The target is peptide methionine sulfoxide reductase MsrA from a Bacteroidales bacterium, an enzyme that repairs oxidized methionine.

Target sequence: MKRNLQAIWFAGGCFWGLQKFFNLIHGVTDTEVGYINGNTPNPTYEEVYTDTTGYMECVKVLYDTDILDLEDLIRFFFKAIDPTREDGQAGDIGTRYKSGIFYHPGYTSDAAIAQKVHEDVSKEYSVTLHVEIGPVESYYPAEEYHQNYLDKNPGGYCHISPQLYEFAKKANRK

The binder is a nanobody that starts as: QVQLQESGGGLVQAGGSLRLSCAASGNVLSFGYMGWYRQAPGKEREFVAAIIGPTFRDYADSVKGRFTISRDNAKNTVYLQMNSLKPEDTAVYYCASEGGKYWGQGTQVTVSS

Co-folded model of the target and the binder:
Amino acid sequence: MKRNLQAIWFAGGCFWGLQKFFNLIHGVTDTEVGYINGNTPNPTYEEVYTDTTGYMECVKVLYDTDILDLEDLIRFFFKAIDPTREDGQAGDIGTRYKSGIFYHPGYTSDAAIAQKVHEDVSKEYSVTLHVEIGPVESYYPAEEYHQNYLDKNPGGYCHISPQLYEFAKKANRK
Amino acid sequence: QVQLQESGGGLVQAGGSLRLSCAASGNVLSFGYMGWYRQAPGKEREFVAAIIGPTFRDYADSVKGRFTISRDNAKNTVYLQMNSLKPEDTAVYYCASEGGKYWGQGTQVTVSS
């Protein structure tokens, strides 16, 4: 009866495809796309698109800690991105498309878990990863048009492969 | 730079209510993280409540249903409405912004039994 819903924010390229990826994972209860850790008030999609605001496109993920461990969720995120890219993901180039893991500041254990997974994944690459880890400093939900975009527009732009969506559907099922 | 000033603390009987305020000044972000933390004597500082963006609010289990966080962006002020106060709520309450980059000086809340 005590449900442990927790929030974490992920940036990794265009948030349309990334949101769909997380929505398929068992234990994710809700998602929202938005703009994170920028320096201007009330950013719009168009303003963020200029790469001058400091905002990154991100997905806020709500998950049930009784069903999905944060360590596993972060490992699944690393599957959905190329963590060696500094300039974005796939064809999504720009600072708004950089990769990151952003945690609720009230839960400092989340920072440690994210850092542990980052270190583990770094060993697999033998190169520097370009995935930021930090607290949420600011967050602005994106316009309603962008929410669950690929569900509303199945033929829309997506940088994430069908194979990764099949992975997401099965990743946290036993 | 952001400066934070808490107010509204004081002495209250168990079962009573207080409303804390955190006024922010300087380069304040309209959707910046704002959080309340507390520290009782001899204890570690602990999370109480946070508001992240326009709609997401979170609470420590110990205060859920009794405390409510809210924000007035026009005044750059965050509030903590504390109802059904218990002696265990006695602490210095701190406001934090932008993920813990900035902290206020704290306001004392004392709940007598």

The site on the target combines strand residues, including W9, L62, Y139 and Y140, with loops around P41, H104 to Y107, and V136 to S138. Numbering runs sequentially along each chain, not by an antibody scheme. All structures and binding changes here come from computation, not laboratory measurement.

Q: What does Y59P, in the binder's CDR2, do to the starting design?

A: Predicted binding is much weaker. Y59 only grazes target Y107, yet the variant cannot be placed reliably on the target. Proline removes a backbone NH and may distort the strand beside binder D58, which hydrogen-bonds to target H104 and Y107.

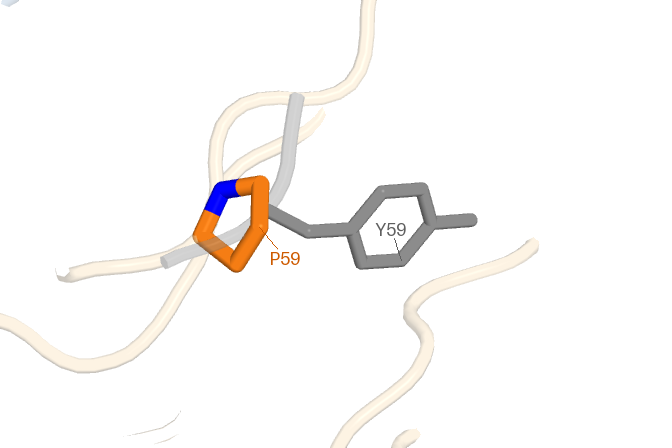
Y59P, with the old side chain gray and the new one orange; target residues, blue elsewhere, are too distant to appear. Only one of the repeated predictions is pictured each time, with dashes for its possible hydrogen bonds; the description keeps to bonds found in a majority of the models.

Q: How does Y33F in CDR1 fare?

A: The calculation strongly disfavors it. Y33 rests against target P105 and E137, and its backbone hydrogen-bonds to that of E137. Phenylalanine keeps both ring and backbone, so these contacts do not explain why losing the hydroxyl costs so much.

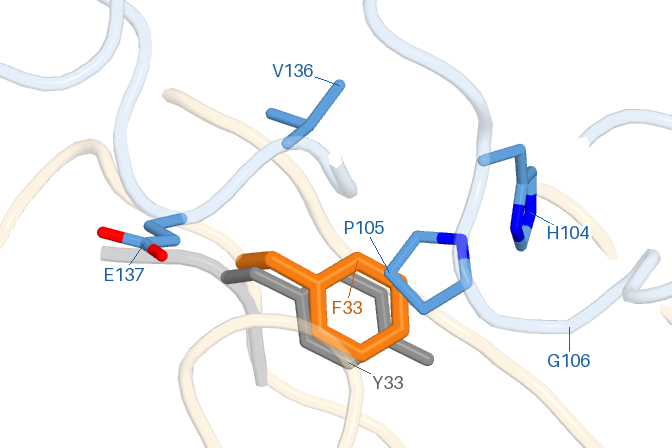
Y33F overlaid on the earlier pose, with target P105 and E137.

Q: What about Y33V+K101F, in CDR1 and CDR3?

A: Predicted affinity falls sharply. Valine probably cannot cover target P105 and E137 as the tyrosine ring does. Binder K101 has no stable contact to lose, but its replacement could still contribute.

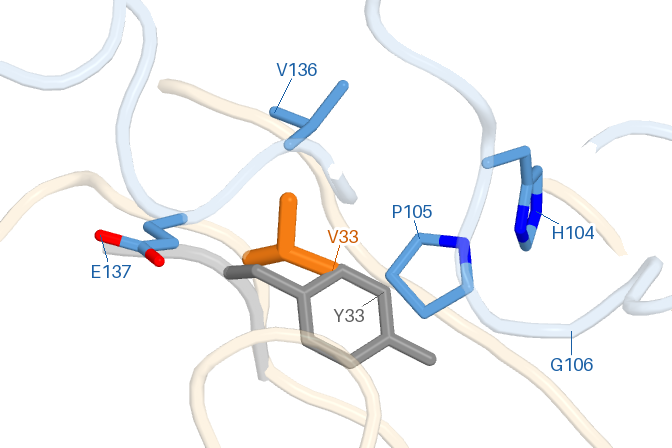
Y33V overlaid on the earlier pose, with target P105, V136 and E137.

Q: What follows from S30H+G32H in CDR1?

A: The pair is predicted to be highly deleterious. S30 lightly brushes target P41, as G32 does target E137 and S138. Two imidazole rings may crowd these close approaches, though there is no dependable model of the complex to check.

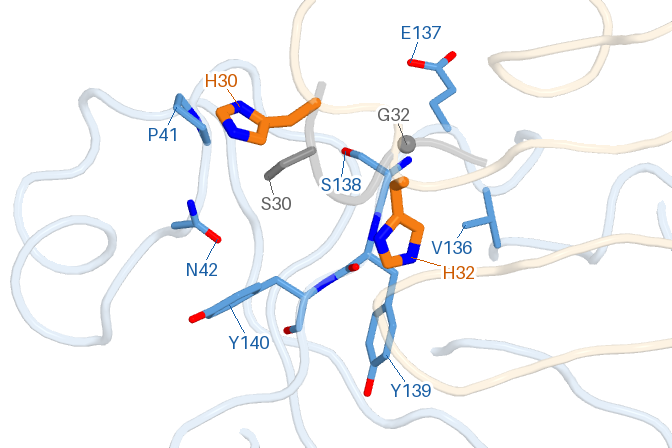
S30H+G32H on the earlier pose, near target P41, E137 and S138.

Q: How does G53F+D58S in CDR2 compare with the start?

A: It is expected to reduce affinity greatly. Serine is shorter than aspartate and uncharged, so it may lose the hydrogen bonds to target H104 and Y107. Phenylalanine adds bulk where glycine skims target Y139. Either could be responsible, and the starting design remains the running best.

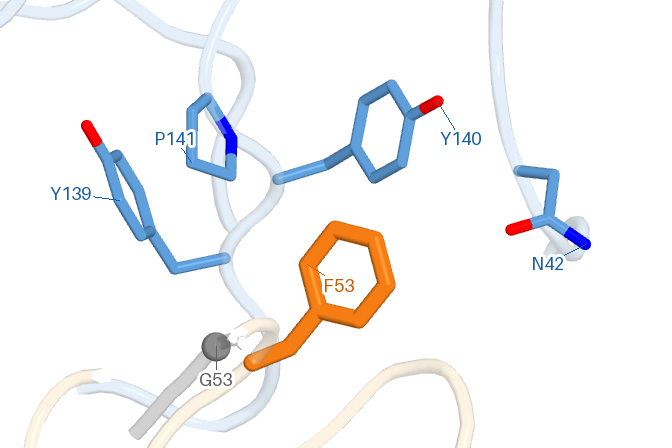
G53F on the earlier pose, near target Y139, Y140 and P141.

Q: What is the effect of F31Y+F56Y, in CDR1 and CDR2?

A: Predicted affinity rises, and this variant becomes the running best. Y31 keeps the contact with target Y140 and adds target N42. Y56 stays against target A7 and L62, though the contact with W9 drops out in this model. Tyrosine may suit these spots by keeping a ring while adding a polar tip, but neither mutation can be credited alone.

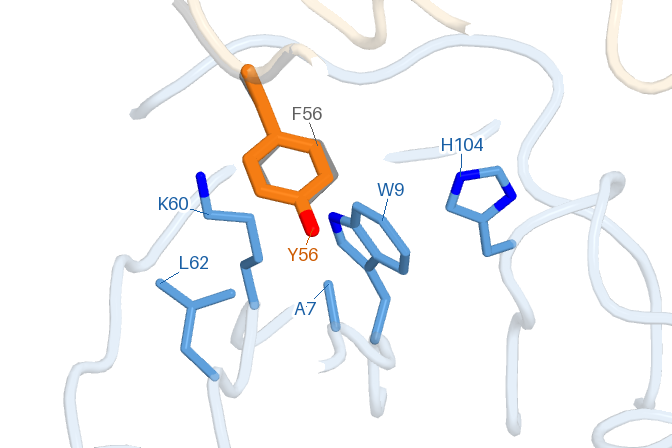
F56Y with target A7, W9 and L62.

Q: What happens on adding L29S+G99S, in CDR1 and CDR3?

A: The variant is heavily disfavored by the calculation. L29 lies against target N39, a contact that the smaller serine may not sustain. G99 sits just at the surface of target P105 and P135 to E137, where even a small side chain might not fit.

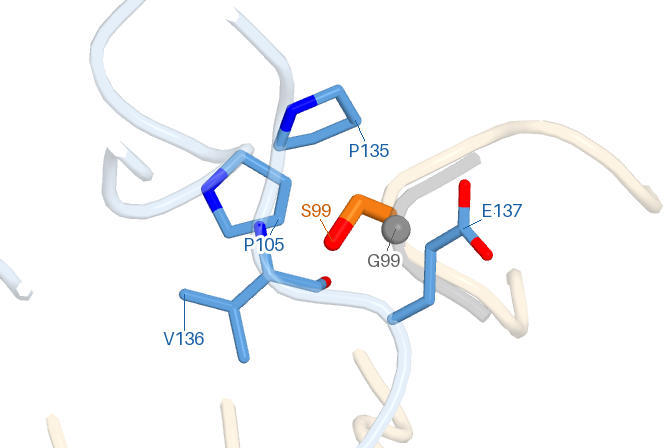
G99S overlaid on the earlier pose, with target P105 and P135 to E137.

Q: And L29N alone?

A: Predicted binding is far weaker. Asparagine is near leucine in size and could in principle hydrogen-bond with target N39, but no reliable binding arrangement emerges. Both variants with a polar residue here suggest that leucine's nonpolar surface matters, for contact or for CDR1 shape.

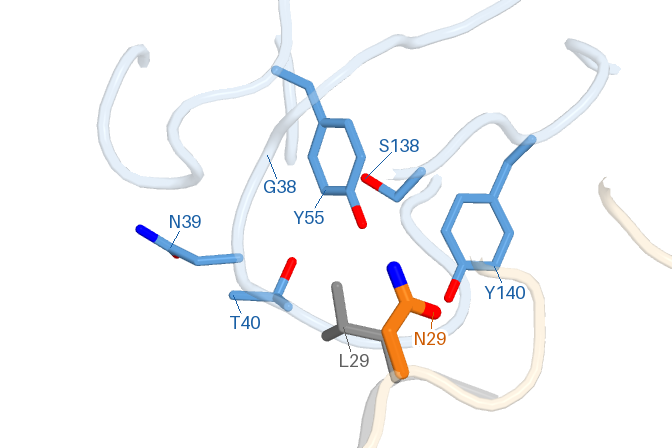
L29N on the earlier pose, near target N39, T40 and Y55.

Q: How does I52L+G53A in CDR2 turn out?

A: Predicted affinity drops steeply. In the running best, I52 nestles against target W9, H104 and V136. Leucine branches at a different carbon, and alanine adds a methyl near target Y139. That such modest changes matter suggests a tight fit at one or both positions.

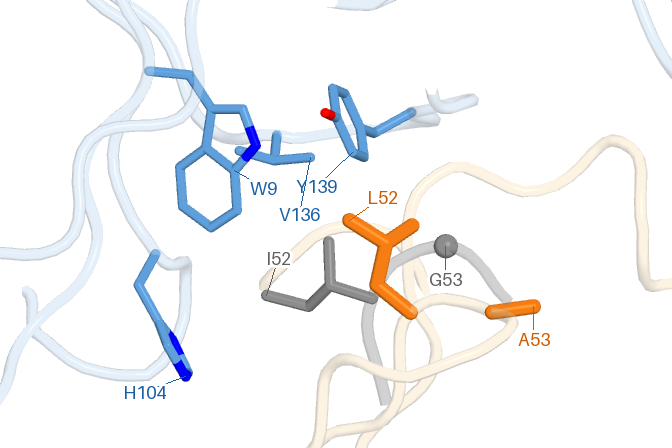
I52L+G53A on the earlier pose, with target W9, H104, V136 and Y139.

Q: What does G53M+Y59F, also in CDR2, do?

A: It is predicted to be strongly deleterious. The original residues make only glancing contact, G53 with target Y139 and Y59 with target Y107. Three different replacements of G53 now accompany large losses, hinting at a need for glycine's size or flexibility, although none is tested alone.

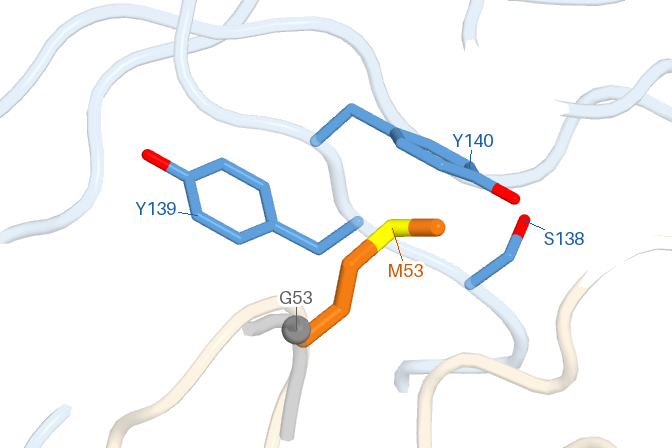
G53M overlaid on the earlier pose, with target S138, Y139 and Y140.

Q: How does G100N in CDR3 fare?

A: It is favored by the calculation and joins F31Y+F56Y in the running best. G100 has no persistent contact, whereas N100 hydrogen-bonds to the backbone of target P105, whose carbonyl suits an amide donor. A close approach between two negative charges, binder E98 and target E137, also disappears. Both effects may help.

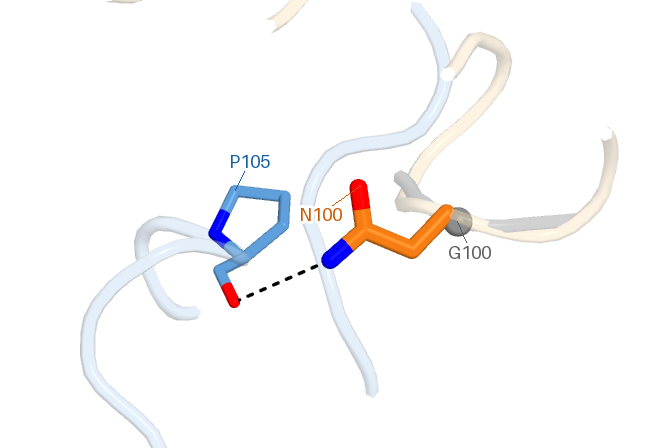
G100N with target P105.

Q: What comes of Y31Q+G32L in CDR1?

A: The pair is expected to enhance affinity and is carried forward. In the preceding running best, Y31 packs only against target Y140. Q31 keeps that contact, adds target S138, hydrogen-bonds to the backbone of target T40, and pairs backbone to backbone with target Y139. L32, like glycine before it, hardly touches target E137 and S138.

Nearby, binder S30 gains a hydrogen bond to target N42, and binder P54 meets target Y140. On the other side of the balance, binder D58 loses its packing against target Y107, and binder E98 again approaches target E137. A flexible amide may seat CDR1 better on this polar edge, but the two mutations' shares cannot be separated.

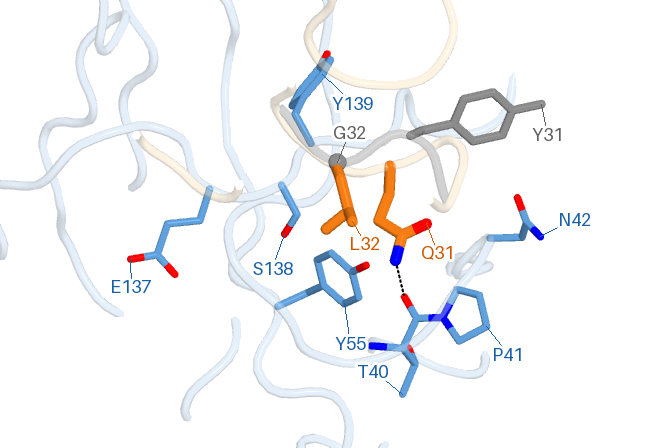
Y31Q+G32L with target T40, N42, E137, S138 and Y139.

Q: What is the result of N100M in CDR3?

A: Predicted binding becomes much weaker. Methionine's side chain cannot donate the hydrogen bond that asparagine makes to the backbone of target P105. This supports a role for that bond, though the extra length may also be unwelcome.

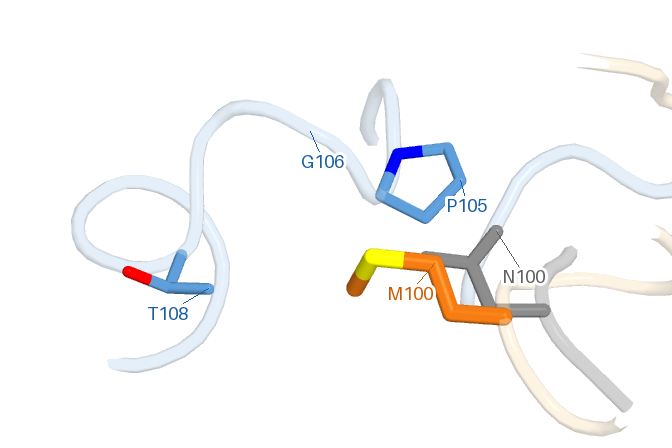
N100M with target P105, G106 and T108.

Q: What about P54Y in CDR2?

A: The calculation disfavors it by a wide margin. P54 sits against target Y140 and P141. Tyrosine is much larger and lacks proline's backbone constraint, so it may upset both the fit and the turn of the loop.

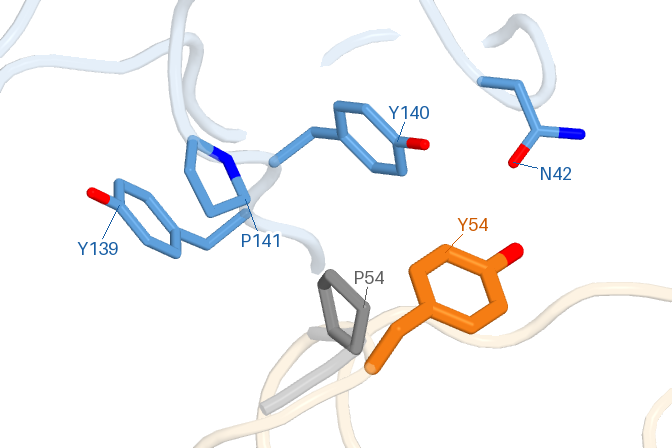
P54Y on the earlier pose, near target Y140 and P141.

Q: How does I52Y+Y56V in CDR2 compare with the running best?

A: Predicted affinity falls a long way. I52 contacts target W9, H104 and V136, while Y56 now covers target A7, W9 and L62. Tyrosine may overfill the first spot and valine underfill the second, but the variant's placement is too uncertain to tell.

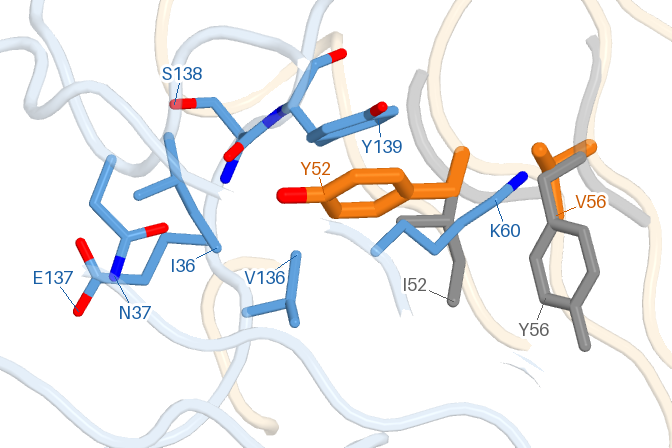
I52Y+Y56V on the earlier pose, with target K60 and V136 to Y139.

The best design overall is F31Q+G32L+F56Y+G100N relative to the start, with far stronger predicted binding and a confidently modelled interface.

Its sequence is: QVQLQESGGGLVQAGGSLRLSCAASGNVLSQLYMGWYRQAPGKEREFVAAIIGPTYRDYADSVKGRFTISRDNAKNTVYLQMNSLKPEDTAVYYCASEGNKYWGQGTQVTVSS

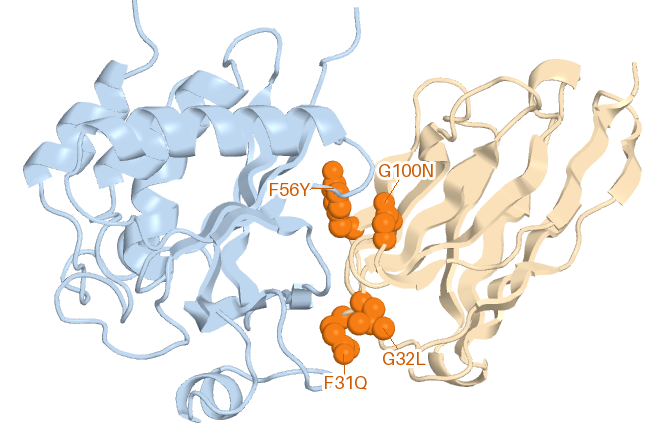
The final complex, with the target pale blue, the binder pale orange and side chains that differ from the start as orange spheres.

The predictions favor a binder that combines closely fitted nonpolar contacts with hydrogen bonds to the target's backbone. In CDR2, that means branched I52 and an aromatic residue at 56 around target W9, compact P54 against target Y140 and P141, and the D58 carboxylate bonding to target H104 and Y107. Binder Y33 covers target P105 and E137, while framework Y37 and F47, both untested, lie on the loop around target G106. Amides suit binder positions 31 (tested alongside L32) and 100, reaching the backbone of target T40 and P105. The binder's own backbone at 31, 33 and 99 pairs with target Y139, E137 and V136, respectively.

The predictions argue against asparagine at binder position 29, phenylalanine at 33, tyrosine at 54, proline at 59 and methionine at 100. Less directly, since the evidence comes from paired mutations, they favor keeping I52, G53, D58 and G99 and avoiding histidines at 30 and 32.